Nanobody variants against the DCD domain of soybean NRP-A

This site on the DCD domain of NRP-A, from Glycine max, asks a binder to handle mixed chemistry on a surface built largely from loops. Aromatic and aliphatic side chains lie among amides and charges of both signs, so covering the greasy parts risks burying polar groups without partners. All structures and outcomes here are computed from predicted complexes, not measured.

Target sequence: ETIGGYIFVCNNDTMAENLQRQLFGLPPRYRDSVRTITPGLPIFLYNYSTHQLHGIFEAASFGGSNIDPTAWEDKKCPGESRFPAQVQVITRKVCEPLEEDSFRPILHHYDGPKFRLELSVPEALSLLDIFAN

Starting nanobody: EVQLVESGGGVVQPGRSLRLSCAASGFTISEYDMHWVRQAPGKGLEWIGNILGGGMTDYNPSLKSLVTISRDDSTNTLYLQMNSLRAEDTAIYYCARSFFYDDALDYWGKGTLVTVSS

Numbering runs sequentially along each chain, with no antibody scheme. Each mutant is made from the working design, meaning the best so far, initially the starting nanobody.

In predicted binding, Ser30→Arg/Gly53→Ser leaves the nanobody on par with the working design, which stays. Position 30 in CDR1 has no consistent target partner either way. In CDR2, Ser53 rests against target Tyr48, where glycine makes a backbone hydrogen bond. Elsewhere, binder Asp33 loses its hydrogen bond to Tyr48, the backbone of binder Glu31 gains one, and binder Asp106 pairs with target Arg82, so gains and losses may cancel.

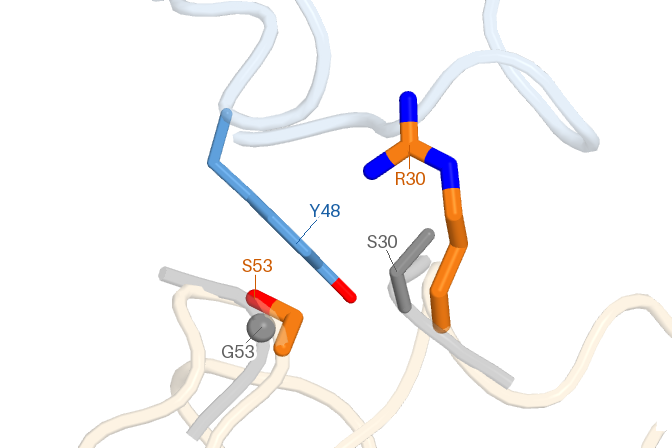
Ser30→Arg/Gly53→Ser with target Tyr48, showing old side chains in gray, new ones in orange and target residues in blue. In every panel, a dashed line is a polar contact in that particular model; a bond that most other predictions lack is treated as absent in the text.

Of the working design and the Glu31→Asp mutant, the better predicted binder is the mutant, which is carried forward. This CDR1 residue keeps its hydrogen bonds to target Asn11 and Ser49 but leaves Asn12 to lie against Asn11, while binder Tyr32 settles onto target Asp13. The shorter side chain probably fits well enough to offset bringing its negative charge near Asp13.

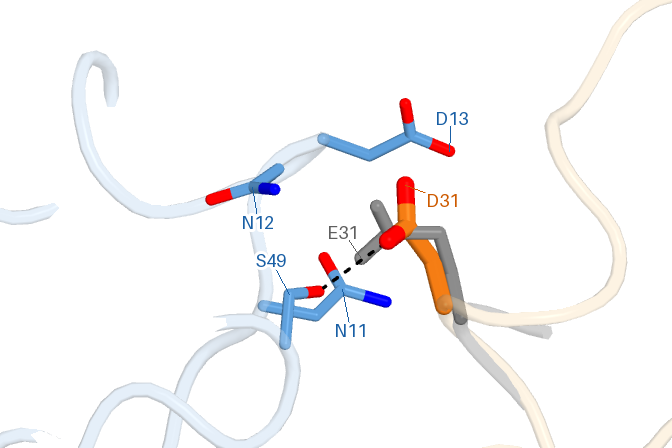
Glu31→Asp with target Asn11, Asn12, Asp13 and Ser49.

Consider Phe99→Ala: predicted affinity falls, and phenylalanine stays. Its ring extends from CDR3 onto target Val9, Cys10 and Phe83. A methyl group could hardly cover that hydrophobic patch, though this is inference, since the mutant cannot be placed reliably on the target.

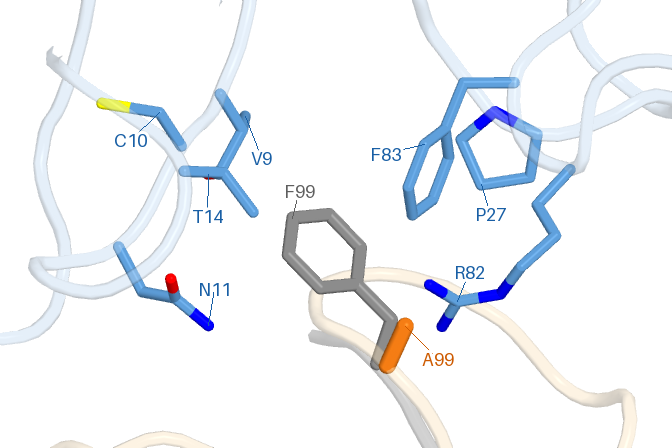
Phe99→Ala with target residues including Val9, Cys10, Pro27 and Phe83.

Asp106→Trp is expected to make the binder inferior to the working design and is dropped. The CDR3 aspartate forms a salt bridge with target Arg82, which tryptophan cannot do. The mutant has no dependable bound model, so lost charge and added bulk both remain possible causes.

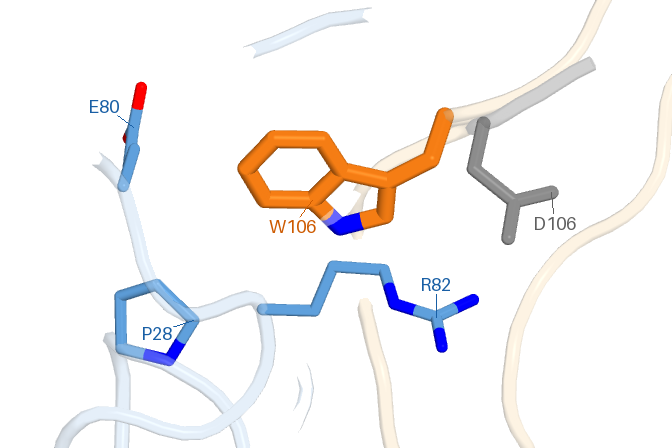
Asp106→Trp with target Pro28, Glu80 and Arg82.

Between the working design and Tyr101→Pro, the predictions favor the working design by a wide margin. Tyr101, in CDR3, lies against target Tyr30, Lys114 and Leu117, hydrogen-bonds to the Phe115 backbone, and bonds to Arg29 through its own backbone. Proline removes both the phenol ring and the backbone NH, which plausibly explains why no convincing complex emerges.

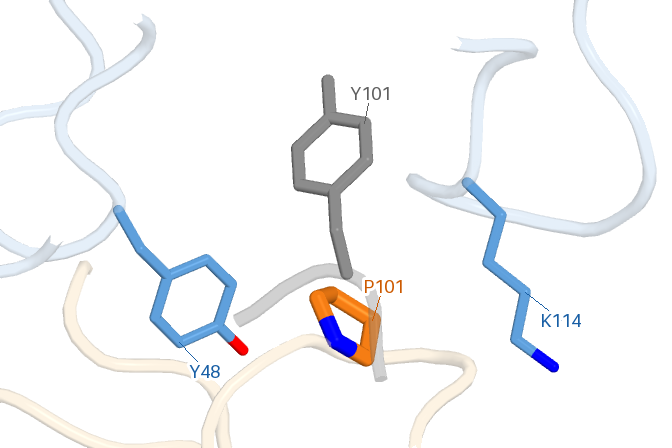
Tyr101→Pro with target Tyr48 and Lys114, the old binder laid onto the new pose.

With Gly53→Ser/Gly54→Asp, computed affinity is essentially unchanged, and the pair is not kept. Ser53 again trades a backbone hydrogen bond for packing against target Tyr48, while its CDR2 neighbor Asp54 only grazes His51. Binder Met56 loses contact with target Gly112 and Pro113, perhaps offsetting the new packing.

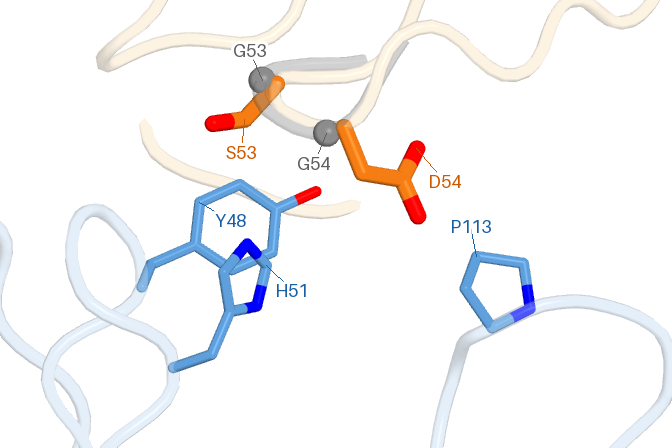
Gly53→Ser/Gly54→Asp with target Tyr48, His51 and Pro113.

Gly53→Ser alone is predicted to make the binder slightly superior, and it joins the working design. Here serine leans on target Tyr48 while retaining the backbone hydrogen bond. Binder Asp31 also eases away from target Asp13, although binder Met56 leaves target Gly112. A little extra packing with the bond intact may account for the small gain.

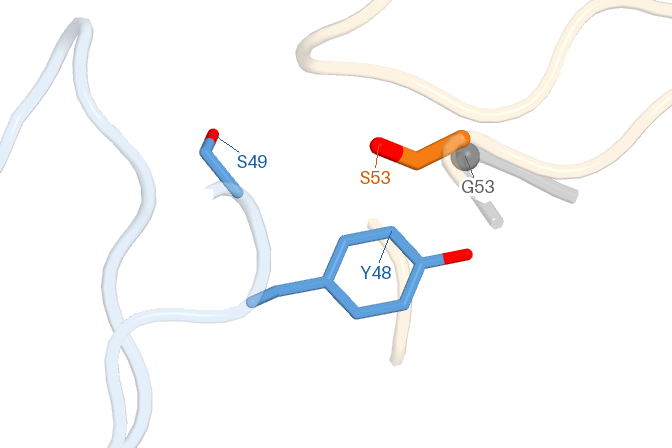
Gly53→Ser with target Tyr48 and Ser49.

Of the working design and Asp31→His/Tyr101→Asp, the stronger modelled binder is the working design. His31 touches target Asn12 and Ser49 without the aspartate's hydrogen bonds. Asp101 gives up the tyrosine's contacts with target Val9, Tyr30, Lys114, Phe115 and Leu117 for a salt bridge to Arg29, while binder Asp103 loses its own bridge to that arginine. That looks a poor exchange, but the effects of the two mutations cannot be separated.

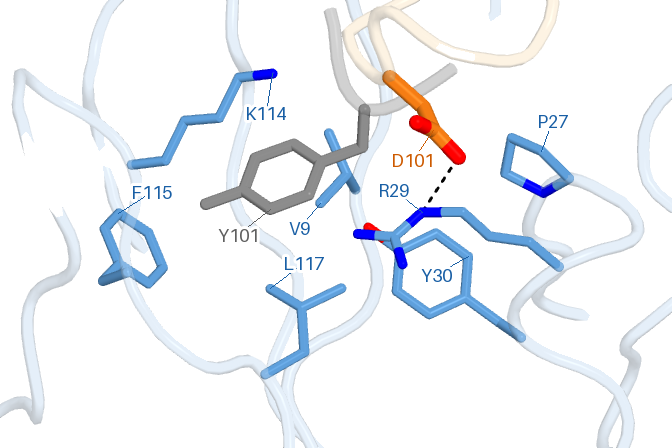
Tyr101→Asp with target residues including Val9, Arg29, Tyr30, Lys114 and Leu117.

Take Asp102→Val: predicted affinity drops sharply, so aspartate is retained. This CDR3 residue sits against target Pro27, seemingly a reasonable partner for valine, yet the mutant finds no reliable binding position. That contact does not explain the loss; possibly a β-branched residue disturbs the loop.

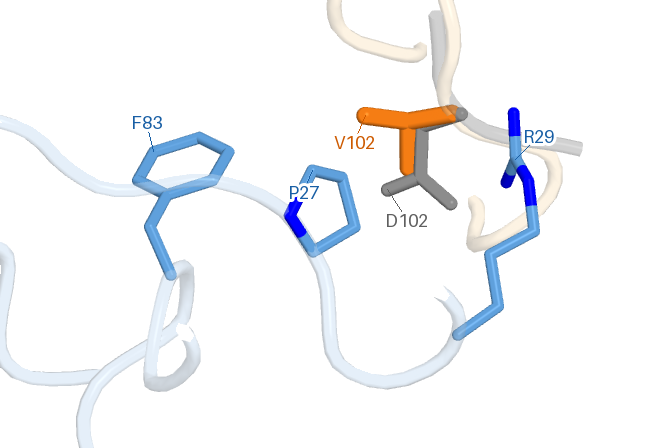
Asp102→Val with target Pro27, Arg29 and Phe83.

Asp33→Tyr leaves expected binding level with the working design and is not adopted. This CDR1 position still lies against target Tyr48 but loses its hydrogen bond to it. The nanobody shifts, its Ser53 gaining a bond to the Tyr48 backbone while its Asp31, Leu52 and Tyr101 lose packing against target Asn11, Pro113 and Val9, respectively. The ring seems to be accommodated without net benefit.

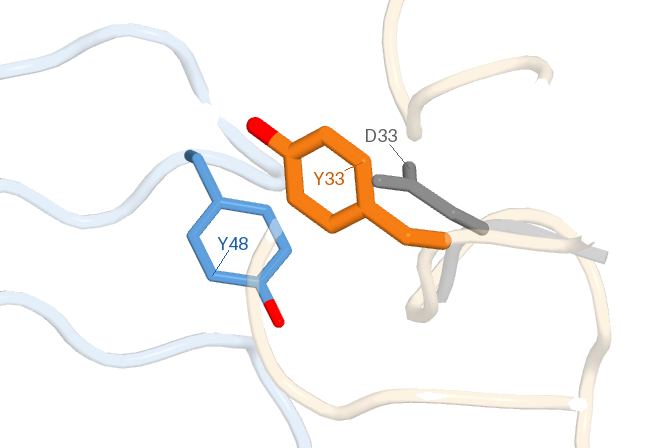
Asp33→Tyr with target Tyr48.

Between the working design and Phe100→Pro, the predictions favor the mutant by a wide margin, and it becomes the working design. Either residue at this CDR3 position contacts target Tyr48. The notable change is next door, where binder Tyr101 exchanges packing against target Tyr30 for Tyr46 and Tyr48. Proline restricts the backbone and may hold the loop in a shape that seats the tyrosine better, even though binder Asp31 again approaches the like charge of target Asp13.

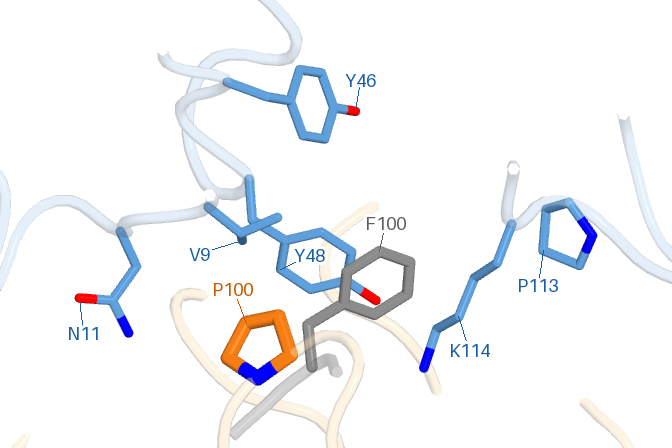
Phe100→Pro with target residues including Val9, Tyr46, Tyr48 and Lys114.

Consider Ser30→Arg/Gly54→Asp: computed affinity rises slightly, and both mutations are carried forward. Arg30 still has no lasting partner, Asp54 merely brushes target His51 and Pro113, and binder Asp33 loses its packing against target Tyr48. These contacts do not explain the gain, and neither mutation can be credited alone.

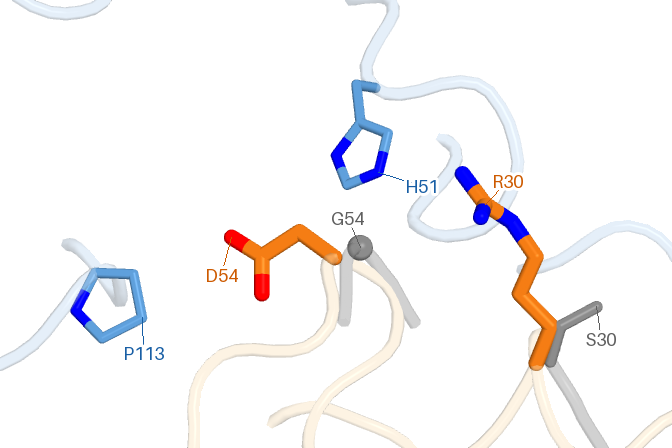
Ser30→Arg/Gly54→Asp with target His51 and Pro113.

Tyr101→Leu is predicted to make the binder far inferior, and tyrosine stays. Leucine preserves the backbone hydrogen bonds to target Arg29 and Tyr30 and still meets Tyr48 and Lys114, but it loses Val9, Tyr46, Phe115 and Leu117, including the bond to the Phe115 backbone. Binder Ser53 also loses its bond to target Tyr48. Hydrophobicity alone is apparently not enough in this pocket.

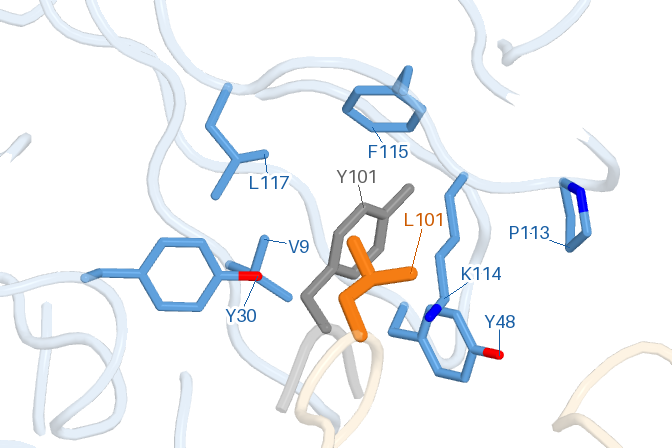
Tyr101→Leu with target residues including Val9, Tyr48, Lys114, Phe115 and Leu117.

Of the working design and Tyr101→Trp, neither is clearly the better predicted binder, so the design is unchanged. Tryptophan reproduces the tyrosine's contacts, including the hydrogen bond to the target's Phe115 backbone, and adds packing against Tyr30. Set beside proline, aspartate and leucine, this suggests that the pocket suits a large aromatic ring carrying a hydrogen-bond donor.

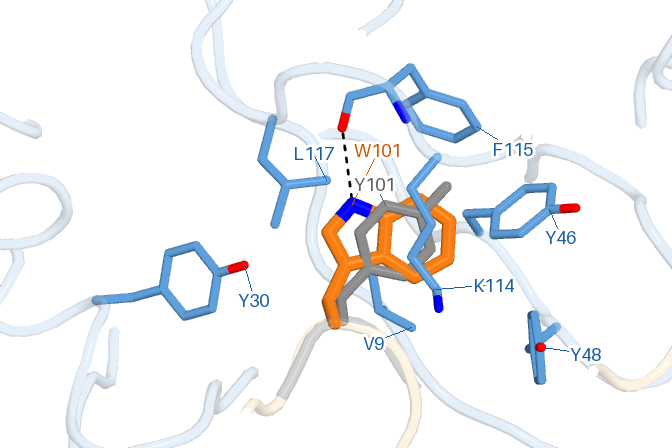
Tyr101→Trp with target residues including Tyr30, Tyr46, Tyr48 and Phe115.

With Tyr32→Gln/Ser53→Thr, modelled affinity is much lower, and the pair is discarded. In the working design, Tyr32 of CDR1 covers and hydrogen-bonds to target Asp13, while Ser53 lies against target Tyr48. The mutant yields no trustworthy complex, and either the missing ring or the added methyl group could be responsible.

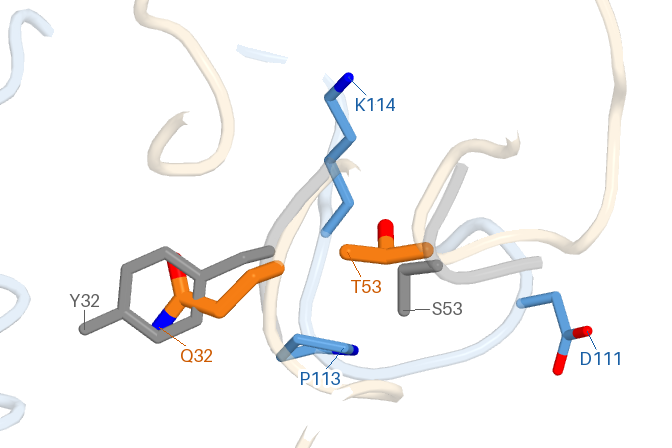
Tyr32→Gln/Ser53→Thr with target Asp111, Pro113 and Lys114, the old binder laid onto the new pose.

Ser53→Ile is expected to leave the binder far weaker than the working design, which keeps serine. Glycine and serine can both bring the backbone within bonding distance of target Tyr48. A branched side chain may crowd that approach, which would also fit the threonine double mutant, but the isoleucine complex is too uncertain to show it.

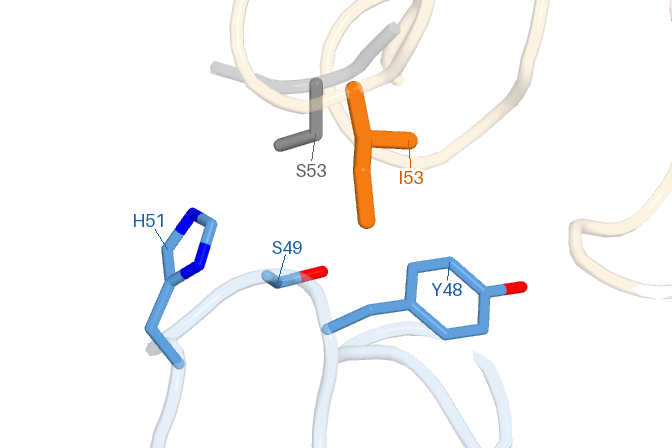
Ser53→Ile with target Tyr48, Ser49 and His51.

Between the working design and Tyr32→Thr, the working design is by far the better predicted binder and is retained. Threonine offers a hydroxyl but probably lacks the reach and flat surface that tyrosine presents to target Asp13. The mutant's placement is unresolved, but here the loss traces to position 32 alone.

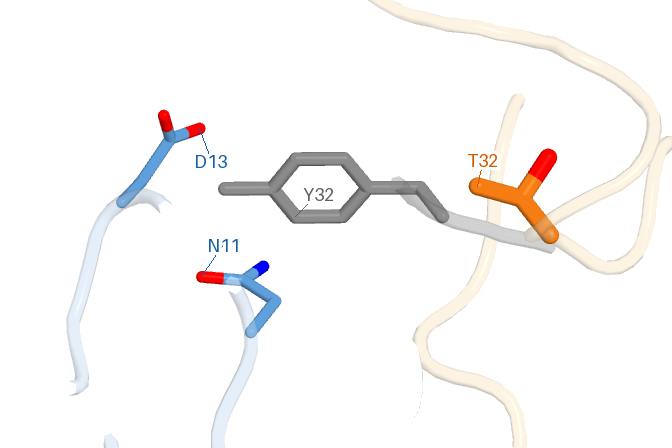
Tyr32→Thr with target Asn11 and Asp13.

Take Asp33→Met: predicted affinity is about the same, and aspartate stays. Methionine replaces a hydrogen bond to target Tyr48 and a salt bridge to Lys114 with packing against both. Binder Ser53 gains hydrogen bonds to target His51 and the Tyr48 backbone, while binder Met56 leaves target Pro113 and binder Tyr101 loses its bond to target Arg29. Polar and nonpolar contacts seem to serve about equally at position 33.

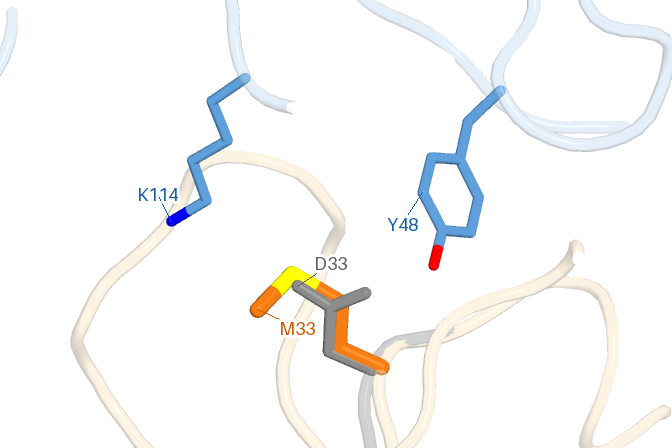
Asp33→Met with target Tyr48 and Lys114.

The best design overall carries Ser30→Arg/Glu31→Asp/Gly53→Ser/Gly54→Asp/Phe100→Pro. It is predicted to bind far better than the starting nanobody, and its interface is modelled with confidence.

Final sequence: EVQLVESGGGVVQPGRSLRLSCAASGFTIRDYDMHWVRQAPGKGLEWIGNILSDGMTDYNPSLKSLVTISRDDSTNTLYLQMNSLRAEDTAIYYCARSFPYDDALDYWGKGTLVTVSS

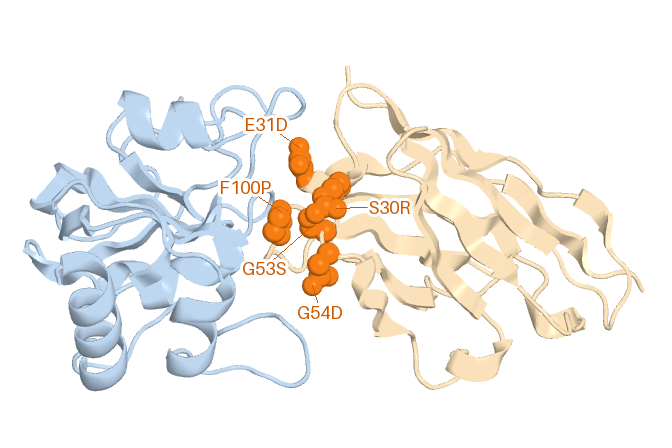
The whole final complex, with the target pale blue, the binder pale orange and side chains that differ from the start as orange spheres.

The predictions favor a binder anchored by aromatic residues in CDR3. Phe99 covers target Val9, Cys10, Pro27 and Phe83. Tyrosine or tryptophan at 101 fills the pocket lined by target Val9, Tyr46, Tyr48, Lys114 and Leu117 and bonds to the Phe115 backbone. Between these anchors, proline at 100 is strongly preferred to phenylalanine, probably for the shape it gives the loop. In the other loops the predictions favor aspartate over glutamate at 31, tyrosine at 32 against target Asp13, and a small residue at 53 against target Tyr48, with serine slightly ahead of glycine. Position 33 tolerates aspartate, tyrosine or methionine, and Arg30 with Asp54 adds a little from the periphery.

The changes to avoid, on these predictions, are replacing the binder's rings at 32, 99 or 101 with smaller nonaromatic side chains, putting a bulky branched residue at 53, and trading Asp102 for valine or Asp106 for tryptophan.